The target was a HEPN AbiU2-like domain-containing protein from Rhizobiaceae. Its site was a largely helical surface on which nonpolar side chains lay among polar and charged ones.

Target sequence: MDSADRLAVYAAQCANVHALEIARRQLRRSTNDALRTGNSVSADVHTKSLALVFCAWVEASFSKTIHTPKGFSLAEIAQIKAAIRDGSVVDGWERCIQLAFLKSAAKKSNFTANAKQRLRILIDLYVKDPSLIRNKVAHGQWKHALNRGNTKINSQITGSLQSLDLIKIELWFDCQKILCEIIELLIESPNRAFMASYWGMIERVEQIPVDRATWTMSSKRSRLKPKRAPSFS

Starting sequence of the 76-residue minibinder: MEKAFFRLLAMLLVNAMRNGQNVSVEEIHDKHFDGYKGDVGKEMVEQANKIREETKGMPREERAAEMLKRAFELSQ

Backbone model:
């Protein structure tokens, strides 16, 4: 991959992220329509489809992020890709964080140690754990999750699949987007924009789940109204 | 107490509970907060265990919401 190829990959992944964001909005609308009409079968289908779109969006967003023109060197990008190939997507994210902080003038500081630790936790919450559910959905396990060998029911992941809803997946989207934005600032402007924005962005990603902690599908469904007859006024 | 780390500890605990994982606060702390084993880390674990115990008996999703709320309030 040369510098012209990197730019083309970045532009392509920007376009792919945009297309997946359109799919997200359309699936959100379809889920809401199914909930409004009491169609629980369609609501469940759209929810599982949205989980697949989320995981595709995460992959495209990460690929866009590591190809950012002012960010990593071509050699650093190759190391991140090797960590994915030889290990896992999570290993790729962890390698990405390691390489990104090497660009910081504060790379050996207590601040950097703290920031790395926070970002690793956010990766666990918004990359690793959602990927476990995606693996089951992508392999046709929409109602019941099986173990890795497909010899027994995995009751824990089955519970997660059955409780999966629009509120949970939208939380994943919103928090994952902030995670990618933090990484982009770190690799583009490690000593200026990242340092200026980091605490605000971390507070944002930590606040979203608290703000939504009381949101339920029951209260959302009760607020959805049937279509009304035409008004005479 | 490291307020932002305490929020992250609470988020990890709630996530494990929602996934049906039977993990202790101490296990989560040891895995994710290795550098905070002194008095600050002990306070984090103590407060998270207190929240977990005080919300015992709530239905799982109500418990999750209440635990996050209390952790946020302590982190203000």

Each candidate was made by mutating the working design, the best binder so far. All structures and changes in binding were predicted rather than measured.

The first candidate carried Q to S at position 21, and its predicted affinity came out about even with the starting design's. Either side chain in this loop only grazed target Q156, and the mutation was not kept.

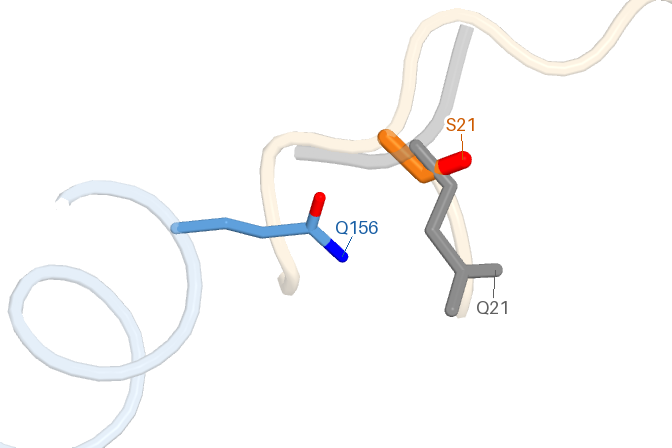
Q to S at position 21 beside target Q156, with the old side chain gray, the new one orange and target residues blue. Dashes in these pictures mark polar contacts in a single prediction; the text goes by what most predictions agree on, which may be fewer bonds.

With N to D at position 19 and D to I at position 34, modelled binding surpassed that of the working design. In helix 1, binder N19 had hydrogen-bonded to target S160; D19 kept that bond, added one to S163 and formed a salt bridge with K168. Binder I34, in a loop, merely brushed target Q117. The charge pair seemed the likelier cause, though this candidate could not separate the mutations. Both were carried forward.

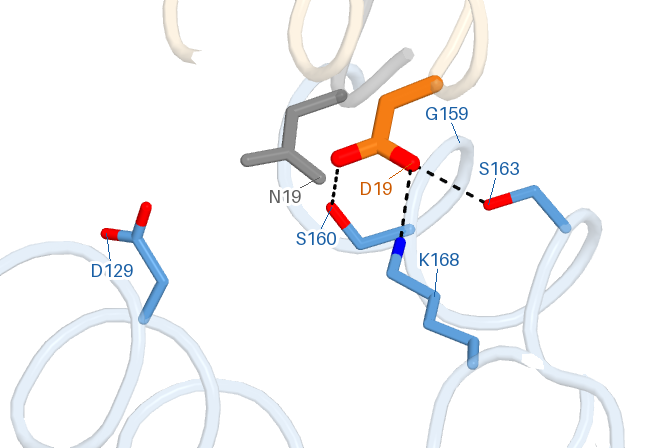
N to D at position 19, with target D129, S160, S163 and K168.

The computed effect of D to S at position 19 was a reduction in binding. The short, neutral serine only skimmed target Q156 and S160, suggesting that the aspartate's hydrogen bonds and salt bridge mattered.

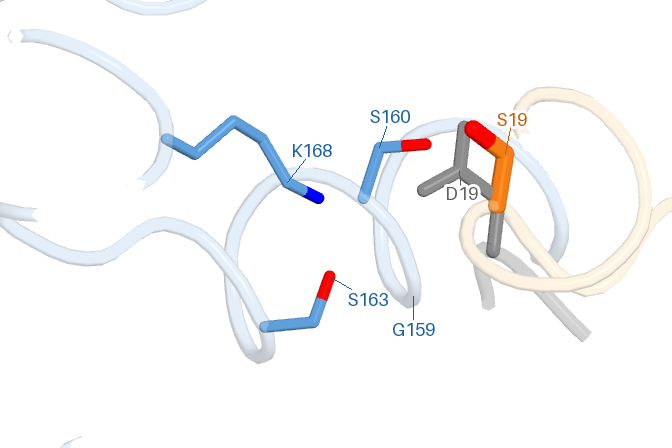
D to S at position 19, with target S160, S163 and K168.

E to N at position 61 and A to N at position 65 together raised the prospect of a large loss in predicted affinity. In helix 4, binder E61 had rested against target T216, and binder A65 against target A213 and T214. The candidate could not be placed reliably, and neither mutation could be singled out.

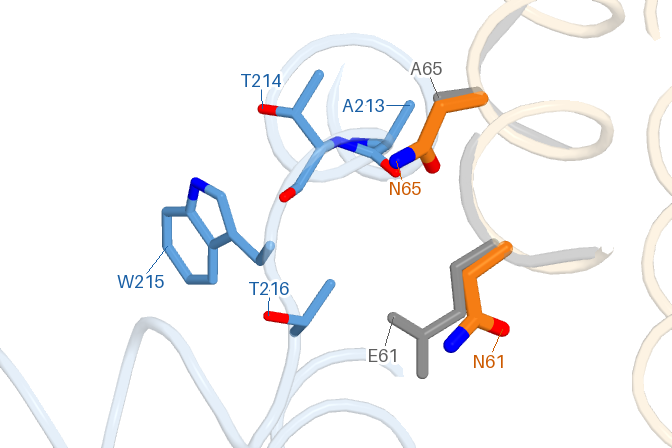
E to N at position 61 and A to N at position 65, overlaid on the earlier pose near target A213, T214 and T216.

In a word, the prediction for M to L at position 11 was better. The methionine in helix 1 had touched target P209, while leucine reached both P209 and L125. Its branched side chain probably fitted this nonpolar patch more snugly, and it joined the working design.

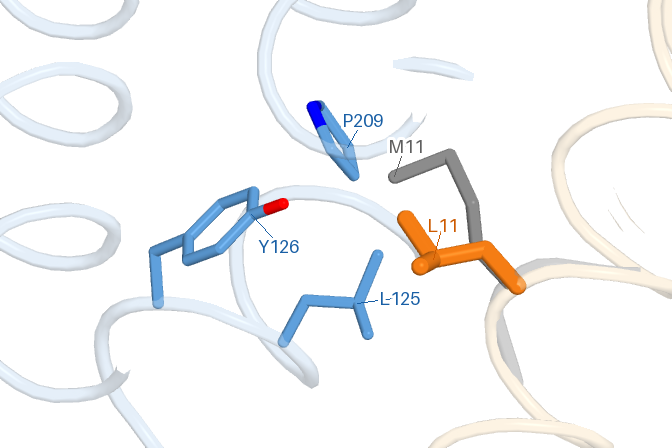
M to L at position 11, with target L125, Y126 and P209.

Modelling placed F to Y at position 5, combined with F to I at position 72, far below the working design. Binder F5 had lain against target N114, Q117, R118 and I121, and binder F72 against target Q207 and V210. No dependable pose emerged, and either the added hydroxyl or the lost ring might have been responsible.

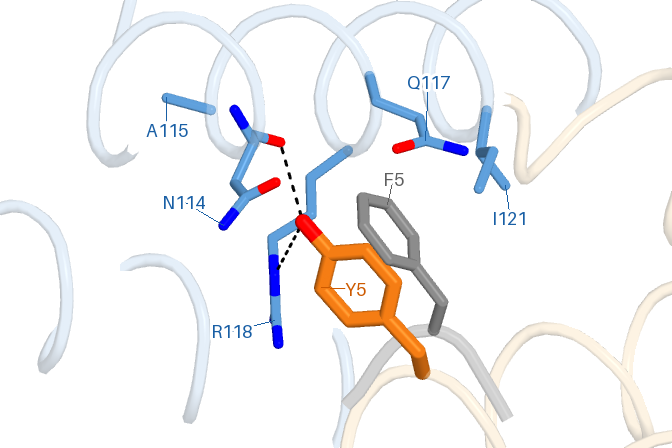
F to Y at position 5, with target N114, Q117, R118 and I121.

For M to E at position 1, predicted affinity came out behind the working design's. Methionine had leaned on target W199, whereas glutamate found no lasting partner, plausibly because a carboxylate is poorly suited to an aromatic face.

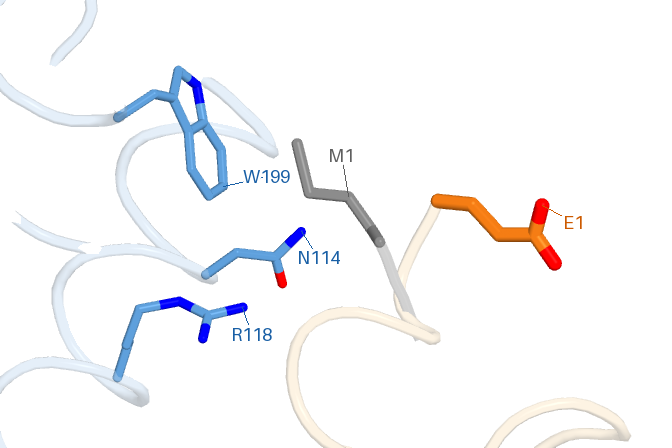
M to E at position 1, with target N114, R118 and W199.

With H to M at position 32, computed binding trailed far behind that of the working design. From helix 2, the histidine had made a backbone hydrogen bond with target Q117 and had both touched and hydrogen-bonded to D124. The candidate's placement was uncertain, but methionine lacks the polar ring that presumably suited that acidic neighbour.

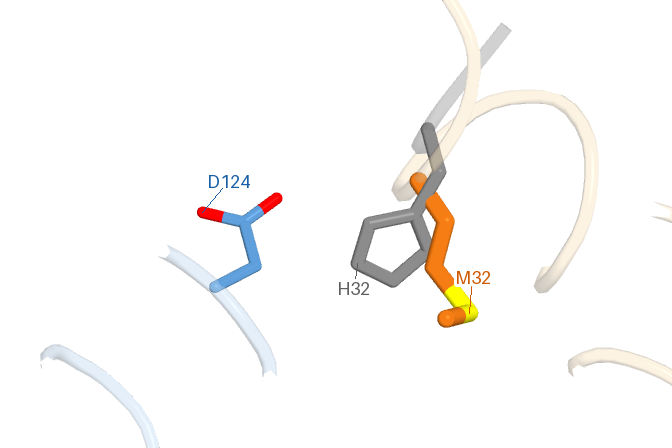
H to M at position 32, overlaid on the earlier pose beside target D124.

The predicted effect of A to S at position 4 was a large improvement. Alanine, early in helix 1, had scarcely reached target R118 and E206. Serine hydrogen-bonded to both and settled against R118 and W199, so a small hydroxyl apparently engaged polar groups that a methyl could not. The mutation was kept.

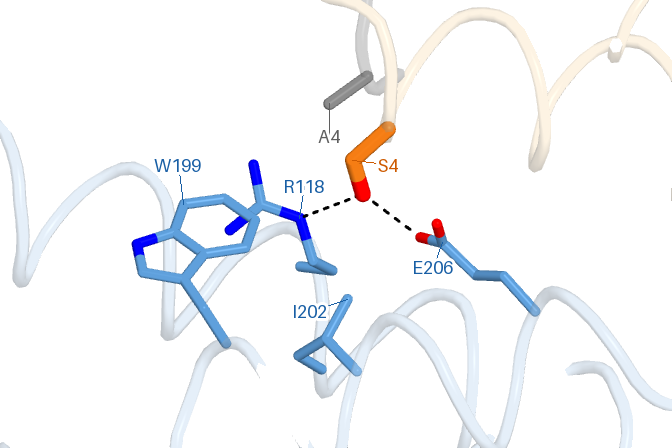
A to S at position 4, with target R118, W199 and E206.

For L to D at position 8 with D to N at position 19, the prediction signalled a large affinity loss. Binder L8 had nestled among target R118, I121 and E206. The binder now adopted a different pose, its D8 pairing with target R192 and its N19 touching target R204. A charge may have been unwelcome in the leucine's seat, but the salt bridge to target K168 had gone too.

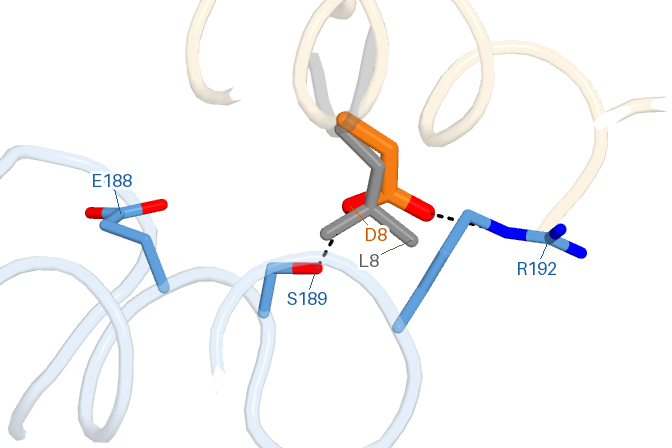
L to D at position 8 near target E188, S189 and R192, with the old binder overlaid on the new pose.

I to D at position 34 was best summed up as neutral for predicted binding. The restored aspartate traded a glancing contact with target Q117 for a salt bridge to R120, without evident benefit. This pointed to binder D19 as the source of the earlier joint gain. The working design retained I34.

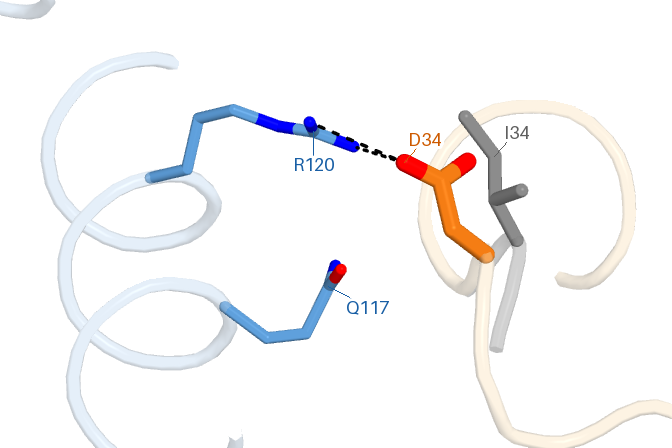
I to D at position 34, with target Q117 and R120.

Q to N at position 21 fell far below the working design in modelled binding. The shorter amide lost touch with target Q156 and the pose shifted, costing binder S4 and F5 some contacts. Since serine had been tolerated here in the starting design, length alone did not explain the result.

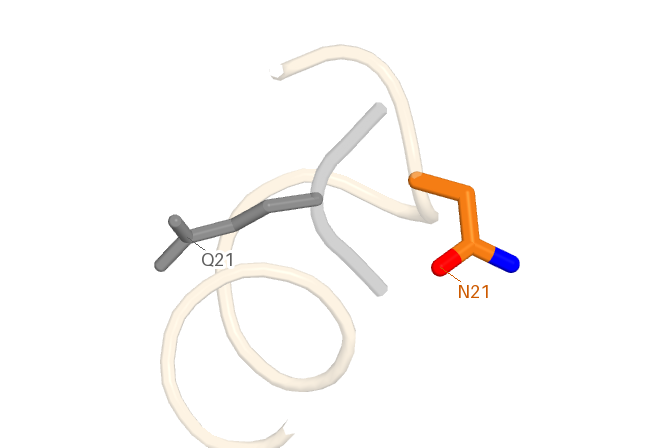
Q to N at position 21, with the old binder overlaid on the new pose.

With D to N at position 19 and F to K at position 72, expected affinity came out far behind. Binder N19 held target S160 but not S163 or K168, while binder K72 lay against target Q207 and V210. Binder S4 also lost its hydrogen bonds to target R118 and E206. This pair alone could not apportion the loss.

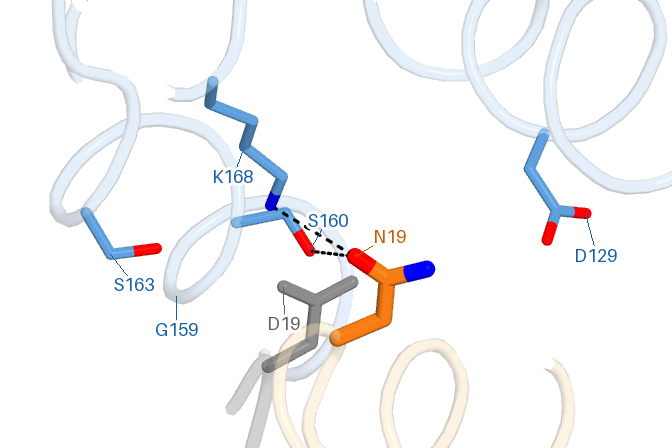
D to N at position 19, with target D129, S160, S163 and K168.

Predicted binding for L to R at position 11 with D to N at position 19 lagged far behind the working design's. No trustworthy pose was found. Putting a charge beside target L125 and P209 and removing the partner of target K168 were both plausible causes.

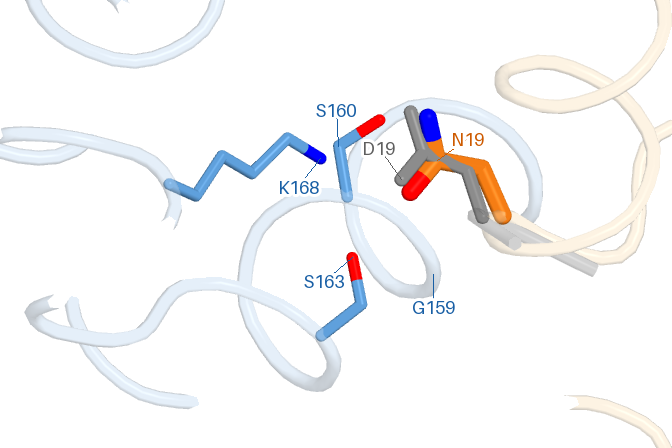
D to N at position 19, overlaid on the earlier pose near target S160, S163 and K168.

The modelled effect of A to E at position 65 was a large reduction in binding. Glutamate kept contact with target T214 but lost A213, and binder S4 lost its bond to target E206. The close approach of helix 4 probably left little room for a long, charged side chain.

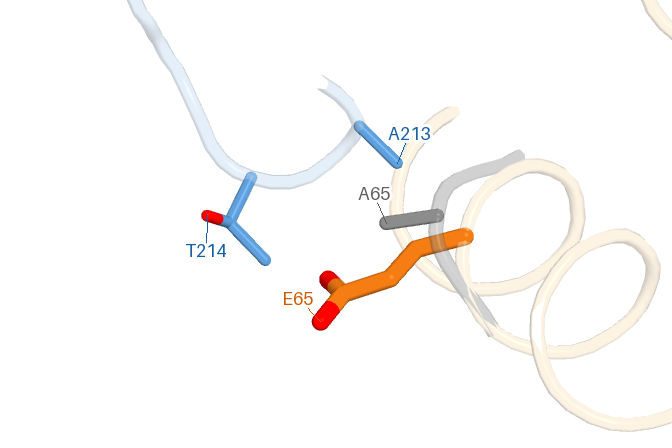
A to E at position 65, with target A213 and T214.

D to Q at position 19 was flagged for a predicted loss of affinity. Glutamine hydrogen-bonded to target D129 in place of the network with S160, S163 and K168. Like serine and asparagine, it lacked the negative charge that this spot seemed to favor.

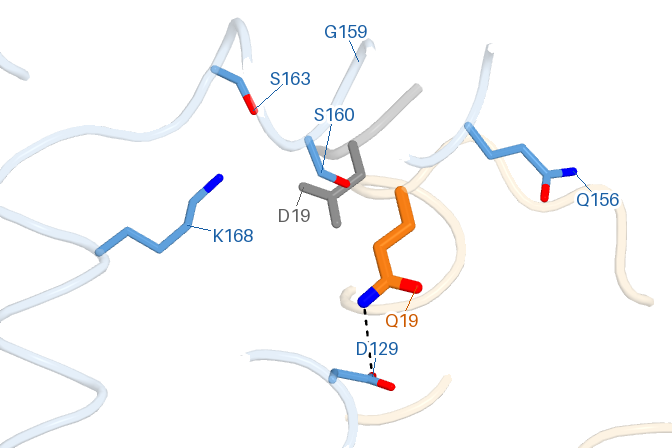
D to Q at position 19, with target D129, S160, S163 and K168.

The computed verdict on F to K at position 72 was, in a word, neutral. Lysine exchanged the ring's contact with target V210 for packing and a hydrogen bond at Q207. Binder S4 again lost its earlier hydrogen bonds, though it gained a backbone one with target R118. This tolerance implicated binder N19 in the earlier pairing with K72. The working design kept F72.

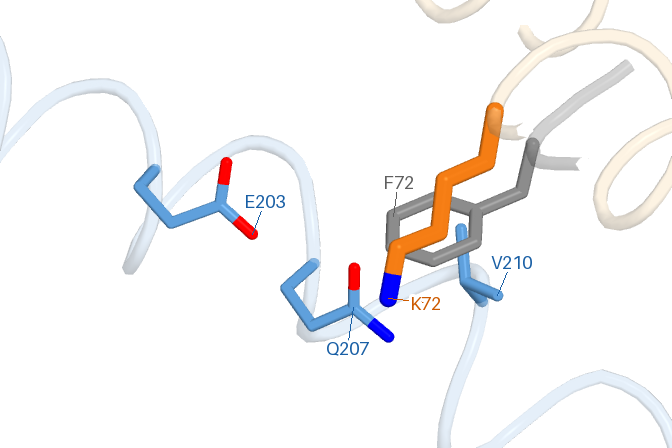
F to K at position 72, with target E203, Q207 and V210.

Prediction put F to K at position 5 far below the working design. Lysine hydrogen-bonded to target N114 and Q117 but gave up the ring's packing against Q117, R118 and I121. The new bonds apparently could not replace a broad nonpolar surface, and a positive charge near target R118 may have added to the cost.

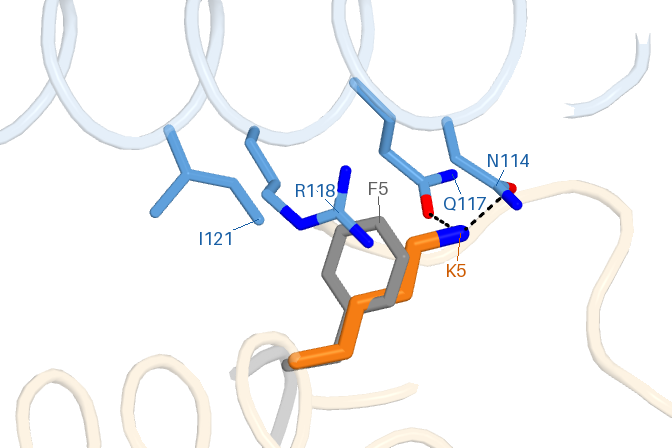
F to K at position 5, with target N114, Q117, R118 and I121.

The best design overall carried A to S at position 4, M to L at position 11, N to D at position 19 and D to I at position 34. It was predicted to bind far better than the starting design, through a confidently modelled interface.

Final sequence: MEKSFFRLLALLLVNAMRDGQNVSVEEIHDKHFIGYKGDVGKEMVEQANKIREETKGMPREERAAEMLKRAFELSQ

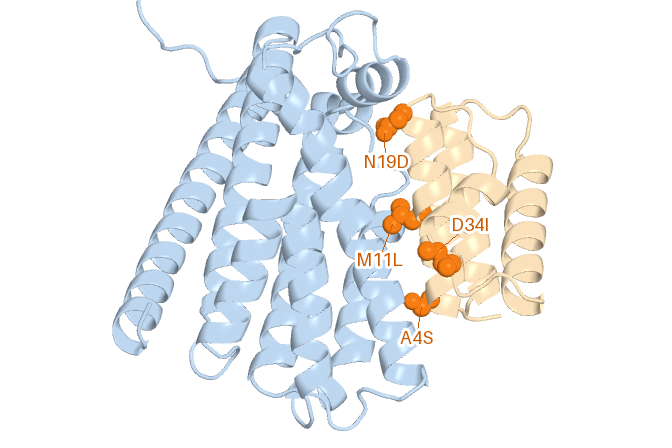
The final complex, with the target pale blue, the binder pale orange and side chains that differ from the start as orange spheres.

The predictions favored a binder whose helix 1 laid a nonpolar face, formed by F5, L8, L11 and L12, across target I121, L125 and P209, with a polar anchor at each end. One anchor was a serine at position 4, beside target R118 and E206. The other was an aspartate at position 19, facing target S160, S163 and K168. Support came from binder M1 on target W199, binder H32 at target D124, and the small binder A65 against target A213 and T214.

Positions 34 and 72 accepted either a nonpolar or a charged residue among those tried singly, while position 21 was safest left as glutamine. The changes to avoid, on these predictions, were a neutral residue at position 19, methionine at 32, glutamate at 1 or 65 and lysine at 5. Charges at 8 and 11 also looked unfavorable, though they were tried only alongside another mutation.